The target is an esterase from Acidobacteriota.

Target sequence: MITRVLYLHGFASSPQSGKGQFFTERFAEVGIPVVTPDLNAPDFGTLTVTRMLDEVGSVIAQGPPGPVVLMGSSMGGFVAWNAAARLAPVLPHHPIAKLVLLAPAVLFGHDRRDDFGPGVVDEWERAGTREFFHYGENRPRHLHFEFYRDAMTYHADQAVVHQPTLIFQGMQDEVVKPQGVIEFCQGRPNVSLRLLQDGHQLLGHLDQMWHETRTFLGC

Starting nanobody, numbered sequentially along the chain: QVQLVESGGGMVQPGGSLRLSCAASGFNFNFYNMSWVRRAPGKGPEWVSTINAIGGRTSYADSVKGRFTISRDNAKNTLYLQMNSLKPEDTALYYCTAQRAIDFGLPGPQPSYWGQGTQVTVSS

Computed backbone of the complex, before any changes:
């Protein structure tokens, strides 16, 4: 039934991320192709959440018709959730059937000034760009402030998502606070939450996450 | 307190070699990706090279590939840059920089530490 999985990598990562490669190999063993769009493209310096959502829609539409699963890590989880809420009108032949989210940045579109510390967001706005380490390219890169402004137009907690969703969240996550994800999941009968004794990367539980993902997807 | 202290700069003739060092203290060196950045007279900063925290992945600007080699010794909290076949265009103040080696998956407060720099001058 499921035709493909799209794996959506996190901020400043790449399609060659270790988690993406792990799941690509595991899904191949059960005959399910994984597509890993490069969400940095065409240029990291001008990235927006809007452009990432457009890319996800385009990649889905260019593939074979039938149900797809979105899998996403951190910012990629935020993108997957917003894609499920927003893309149905432009994907009449490619329903998004289920979501599997890894440490999803569910509050990404909210005001994150406290996450950056005093004055950092204001300086980003004033300068127009800010330097971030790009893990996919293994070097520092600059990112325009419009990324921050655009992201604030997307509120995952206000988006309507009906698709069955499996979420893995580390209890020692210092980047995406576990309490925020727990609260996000309250009152959502379509969401199953798995809390793990792990950090943001979830690397200590890859096999467990694969096993539970297989059960959830029926594959 | 965080410190990055560069050394090993100096004057050298074209075609010569220098080895830069950067001694790090005040933070856990093993958790940081390390880079060299240079600033030539009258120019902005130019990224030169990066080595990841474990030391297994290196990257270089096209202008230095094949001539410069970045390395690190995590037991000594020291970053190195071996510079061979030096050219007058390599004349610059060379900075050691550090950025956390945690893939956050979203933008956030990533400390970026900079040294004071060491001067490299390549001239006849």
């Amino acid at each position: 039934m499921i035709t493909r999985v799209l794996y959506l990598h996190g901020f400043a990562s790449s399609p060659q991320s270790g988690k993406g490669q792990f799941f690509t190999e595991r899904f191949a063993e059960v005959g399910i192709p994984v597509v890993t769009p490069d969400l940095n493209a065409p240029d990291f310096g001008t990235l927006t959440v809007t452009r990432m959502l457009d890319e996800v829609g385009s990649v889905i539409a260019q593939g074979p018709p039938g149900p797809v699963v979105l899998m996403g890590s951190s910012m990629g989880g935020f993108v997957a959730w917003n894609a499920a809420a927003r893309l149905a009108p432009v994907l009449p032949h490619h329903p998004i059937a289920k979501l599997v989210l890894l440490a999803p940045a569910v509050l990404f579109g909210h005001d994150r000034r406290d996450d950056f510390g005093p004055g950092v967001v204001d300086e980003w706005e004033r300068a127009g760009t800010r330097e971030f380490f790009h893990y996919g390219e293994n070097r520092p890169r600059h990112l325009h402030f419009e990324f921050y402004r655009d992201a604030m137009t997307y509120h995952a907690d206000q988006a309507v998502v009906h698709q069955p969703t499996l979420i893995f969240q580390g209890m020692q996550d210092e980047v995406v606070k576990p309490q925020g994800v727990i609260e996000f999941c309250q009152g959502r009968p379509n969401v199953s939450l798995r809390l793990l004794q792990d950090g943001h990367q979830l690397l200590g539980h890859l096999d467990q996450m694969w096993h539970e993902t297989r059960t959830f997807l029926g594959c | 307190q965080v410190q990055l202290v560069e050394s090993g700069g100096g004057m050298v003739q074209p075609g010569g070699s220098l080895r830069l060092s950067c001694a790090a203290s005040g933070f856990n060196f093993n958790f940081y990706n390390m880079s060299w950045v240079r600033r030539a007279p009258g120019k902005g900063p130019e990224w030169v090279s990066t080595i990841n925290a474990i030391g297994g992945r290196t990257s270089y600007a096209d202008s230095v590939k094949g001539r410069f080699t970045i390395s690190r010794d995590n037991a000594k909290n020291t970053l190195y840059l071996q510079m061979n076949s030096l050219k007058p265009e390599d004349t610059a103040l060379y900075y050691c920089t550090a950025q956390r080696a945690i893939d956050f998956g979203l933008p956030g407060p990533q400390p970026s530490y900079w040294g004071q720099g060491t001067q490299v001058t390549v001239s006849s």

All structures and binding effects here are computed rather than measured, and may be mistaken.

Q: Does predicted binding fall after changing binder arginine 57 to tyrosine, leucine 106 to methionine and proline 107 to tryptophan?

A: Yes, sharply. In the baseline, so far the starting design, CDR2's Arg57 hydrogen-bonds to the backbone of target Tyr135 and Gly136. In CDR3, Leu106 rests against target Ala105, Phe108 and Val175, and Pro107 sits among target phenylalanines. The variant cannot be placed reliably, and no single replacement can be blamed.

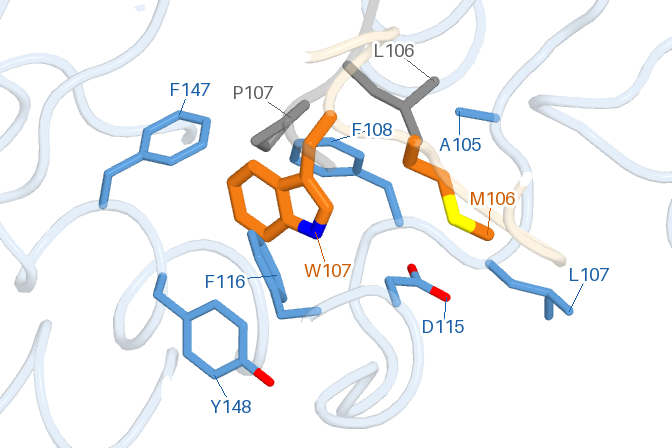
Proline 107 to tryptophan and leucine 106 to methionine near target Phe108, Phe116 and Phe147, with old side chains gray, new ones orange and target residues blue. The close-ups each come from a single predicted structure, whose polar contacts are dashed; the text follows the consensus of the predictions, so the two can differ.

Q: Does changing binder aspartate 103 to methionine, glycine 105 to threonine and proline 107 to tyrosine affect binding at all?

A: Yes, it greatly weakens predicted binding. In the baseline's CDR3, Asp103 lies against target Tyr135, and the Gly105 backbone hydrogen-bonds to target Phe11, Ser74 and Met75. Larger side chains may crowd this loop, but no dependable structure emerges to show it.

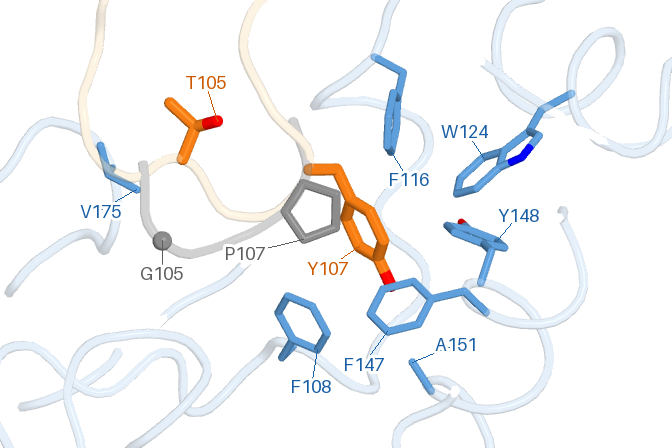
Proline 107 to tyrosine and glycine 105 to threonine, with target Phe108, Trp124 and Val175.

Q: Does binder glycine 105 to serine, alone, help or hurt?

A: It hurts predicted binding badly, leaving the binder's position uncertain. Glycine's lack of a side chain probably allows the close approach or backbone shape that its hydrogen bonds need.

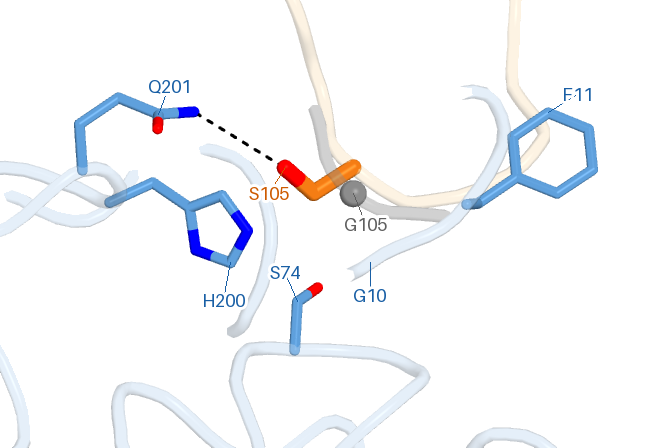
Glycine 105 to serine, with target Phe11, Ser74 and His200.

Q: Does binding drop after changing binder asparagine 33 to tryptophan, aspartate 103 to tyrosine and proline 109 to arginine?

A: Yes, a steep drop is predicted. Besides altering Asp103, this replaces CDR1's Asn33, which touches target Phe133, and CDR3's Pro109, which meets target Asp115 and Phe116. All three add bulk, but without a trustworthy complex the cause stays open.

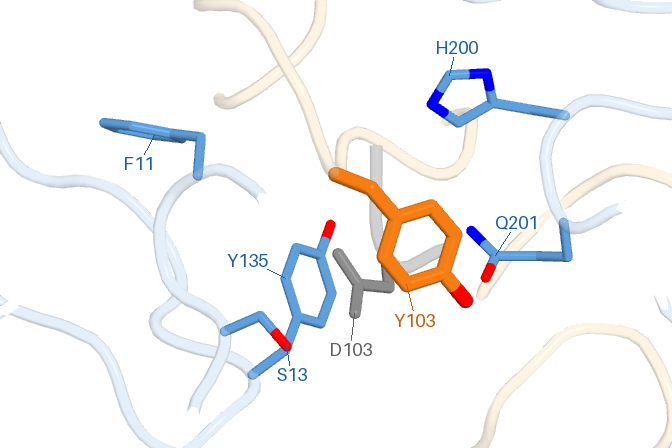
Aspartate 103 to tyrosine, with target Ser13, Tyr135 and Gln201.

Q: Does binder aspartate 103 to tryptophan do anything by itself?

A: Yes, computed binding is much weaker, with no settled placement. Asp103 touches target Tyr135 while its backbone hydrogen-bonds to target Gln201. A large ring may not fit there, or the lost charge may matter.

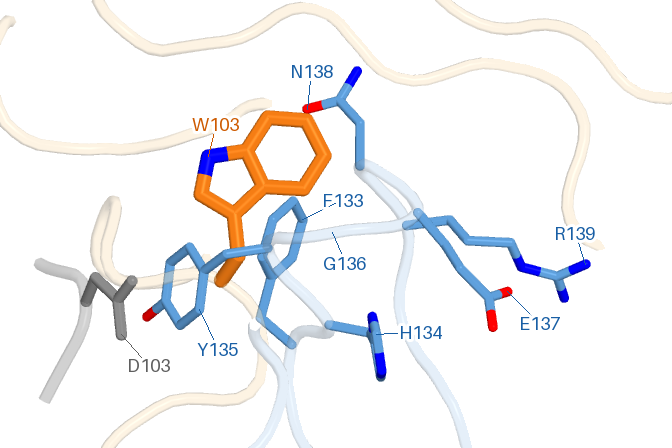
Aspartate 103 to tryptophan, overlaid on the baseline's pose, with target Phe133, Tyr135 and Asn138.

Q: Does changing binder arginine 100 to lysine, leucine 106 to threonine and proline 107 to leucine help or hurt?

A: It hurts greatly in the prediction. The baseline's Arg100 and Pro107 use their backbones to hydrogen-bond to target Tyr135 and Arg112, respectively. The variant's structure is too uncertain to show what becomes of these bonds or the nearby hydrophobic packing.

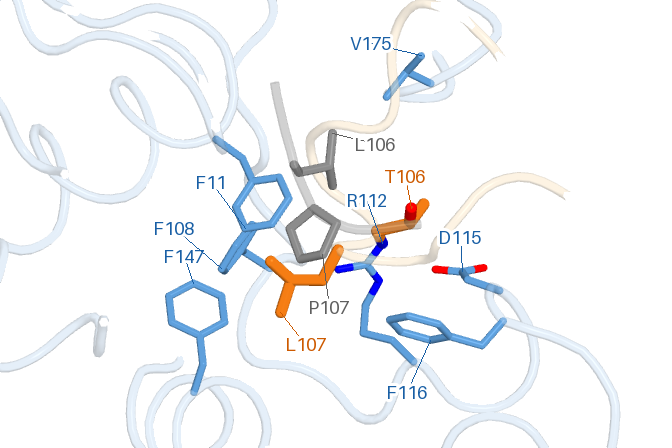
Proline 107 to leucine and leucine 106 to threonine, with target Phe11, Phe108 and Val175.

Q: Does binding go down after changing binder aspartate 103 to methionine, proline 107 to glutamate and proline 109 to tryptophan?

A: Yes, predicted binding goes far down, and the starting design remains the baseline. Burying glutamate among the target's phenylalanines would plausibly be costly, although that replacement is not isolated and the new contacts cannot be established.

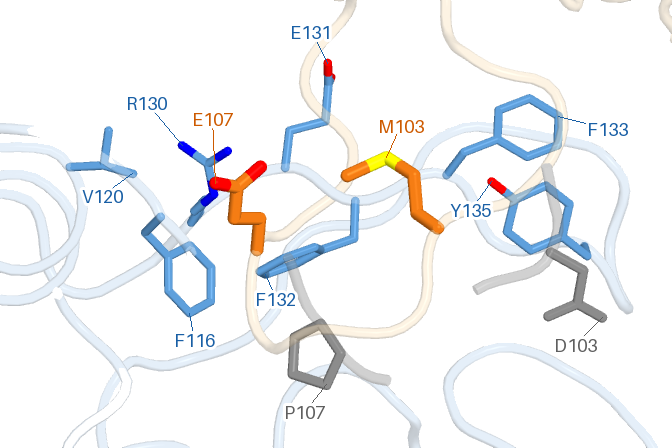
Proline 107 to glutamate and aspartate 103 to methionine, overlaid on the baseline's pose, with target Phe116, Phe132 and Tyr135.

Q: Does binder asparagine 33 to isoleucine make any difference?

A: Yes, it greatly strengthens predicted binding, and this variant becomes the baseline. Where Asn33 touches target Phe133, Ile33 also reaches Tyr135. A branched hydrocarbon likely suits these rings better than a polar amide does. Among other shifts, binder Gln110 gains contact with target Phe132, while binder Arg100 loses its backbone bond to target Tyr135.

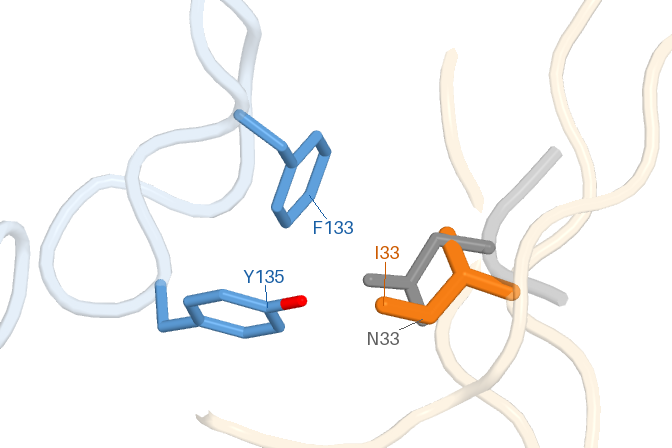
Asparagine 33 to isoleucine, with target Phe133 and Tyr135.

Q: Does changing binder phenylalanine 104 to glycine, leucine 106 to threonine and glycine 108 to valine help or hurt?

A: It helps modelled binding greatly, and all three CDR3 replacements join the baseline. Binder Gly108 only grazes the target, whereas Val108 sits against target Asp115 and Phe116. Binder Gly104 keeps the backbone bond to target Ser74 but gives up contacts with His200 and Val175, and binder Thr106 makes only light contact where leucine packed. Valine may fill unused space while the smaller residues let the loop settle, but their contributions cannot be separated.

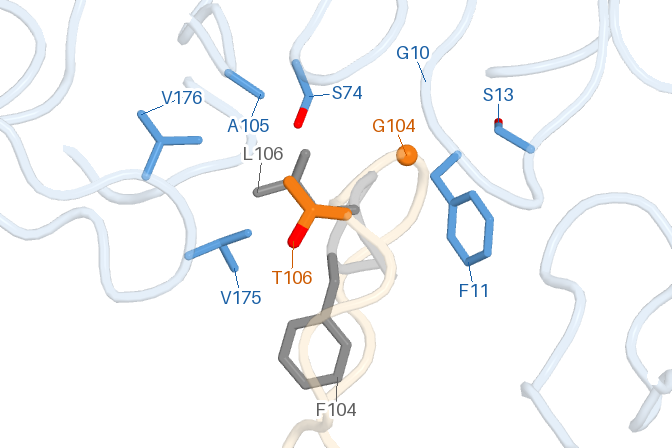
Leucine 106 to threonine and phenylalanine 104 to glycine, with target Phe11, Ser74 and Val175.

Q: Does binding decline after changing binder glutamine 99 to leucine, isoleucine 102 to alanine and proline 107 to leucine?

A: No, predicted binding rises instead, and these CDR3 replacements enter the baseline. Leu99 keeps glutamine's contact with target Phe133. Ala102 lies against target Tyr135 and Gln201, where isoleucine met Val175 and His200. Leu107 stays among the target's phenylalanines, trading Met75 for Trp124. The unchanged binder Asp103 gains contacts with target Ser17 and Gly18.

Better hydrophobic matching may contribute, though no replacement is isolated. Thr106 and Leu107 both appear in the much poorer Lys100 variant, so their value seems to depend on the surrounding loop.

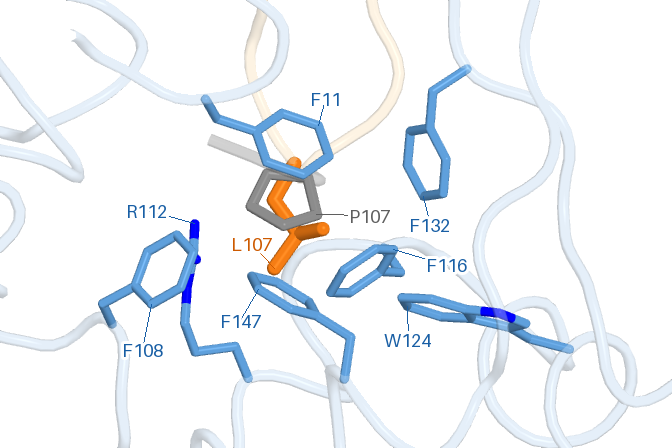
Proline 107 to leucine, with target Phe11, Phe108, Phe116, Trp124, Phe132 and Phe147.

Q: Does binder leucine 99 to phenylalanine affect binding at all?

A: Yes, it severely weakens predicted binding, so Leu99 stays. No reliable arrangement emerges. The space beside target Phe133 may admit glutamine or leucine but not a broad, rigid ring.

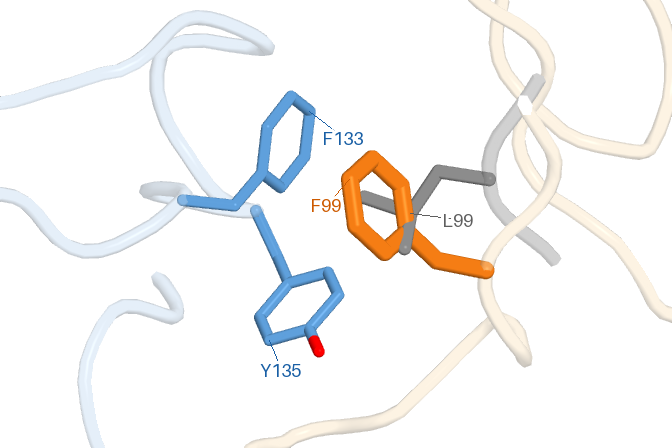
Leucine 99 to phenylalanine, with target Phe133 and Tyr135.

Q: Does binder glycine 105 to proline help or hurt?

A: It hurts computed binding heavily. Pro105 only brushes the target and loses glycine's bond to the backbone of target Phe11, while binder Asp103 loses contacts with target Ser13 and Ser17. Proline has no backbone NH and restricts the chain's shape. Together with the serine result, this suggests the position needs glycine.

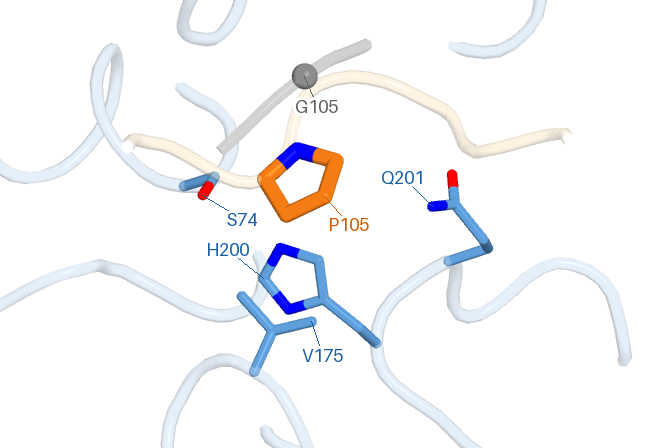
Glycine 105 to proline, with the old binder overlaid on the new pose, near target Ser74, Val175 and His200.

Q: Does binding fall after changing binder alanine 102 to threonine?

A: Yes, it is predicted to fall, so Ala102 stays. Although larger, threonine makes looser contact with target Tyr135 and Gln201, and binder Arg57 and Arg100 lose their hydrogen bonds to that tyrosine. The branched side chain may nudge this version of the loop out of position.

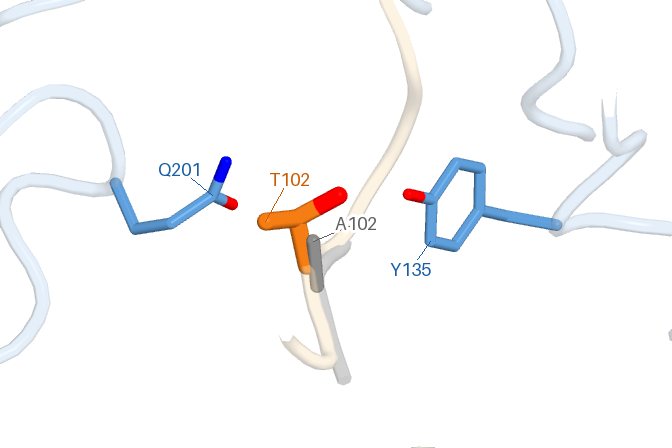
Alanine 102 to threonine, with target Tyr135 and Gln201.

Q: Does binder aspartate 103 to phenylalanine do anything to binding?

A: Yes, predicted binding is far weaker, and Asp103 stays. In this baseline it hydrogen-bonds to the backbone of target Gly18 and Lys19, both in a helix, and forms a salt bridge with Lys19. Phenylalanine loses these interactions and lies against target Gln201 and Leu203. That packing apparently cannot make up for the carboxylate, even with binder Gly105 gaining a bond to target Ser74.

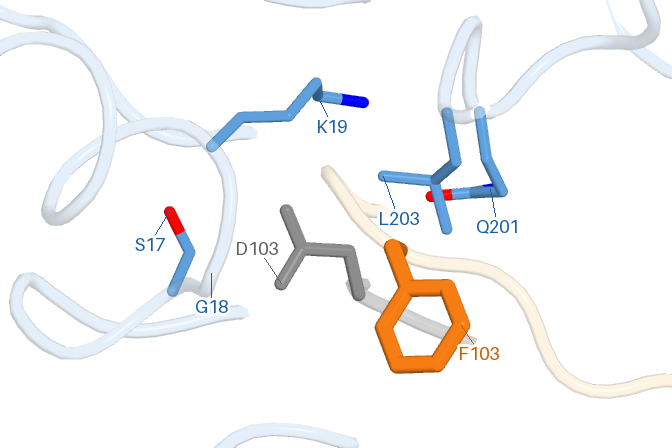
Aspartate 103 to phenylalanine, with target Gly18, Lys19, Gln201 and Leu203.

The best design overall carries Ile33, Leu99, Ala102, Gly104, Thr106, Leu107 and Val108. Its interface is modelled with confidence, and it is predicted to bind far better than the start.

Final sequence: QVQLVESGGGMVQPGGSLRLSCAASGFNFNFYIMSWVRRAPGKGPEWVSTINAIGGRTSYADSVKGRFTISRDNAKNTLYLQMNSLKPEDTALYYCTALRAADGGTLVPQPSYWGQGTQVTVSS

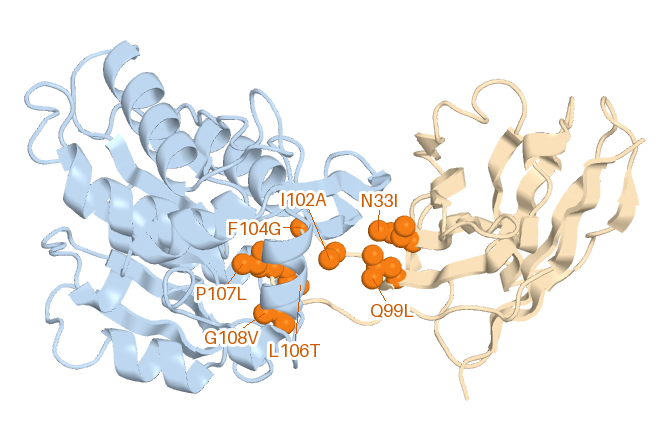
The whole final complex, with the target pale blue, the binder pale orange and side chains that differ from the start as orange spheres.

Against this target, the predictions favor moderately sized aliphatic side chains on its aromatic surfaces. The clearest case is binder Ile33 on target Phe133 and Tyr135. Binder Leu99 on target Phe133, Leu107 in the target's aromatic pocket and Val108 on target Phe116 fit the pattern, though each arrives with other replacements, as do Gly104 and Thr106.

They also favor a close-fitting CDR3, with small Ala102, acidic Asp103 facing target Lys19, and Gly105 bonded to the backbone of target Phe11. Outside that loop, the best design keeps binder Arg57 and Ser59 hydrogen-bonded along target Tyr135 to Asn138, and framework Trp47 against target Arg139 and Pro140. The predictions argue against aromatic rings at binder positions 99 and 103, threonine at 102, and replacing Gly105.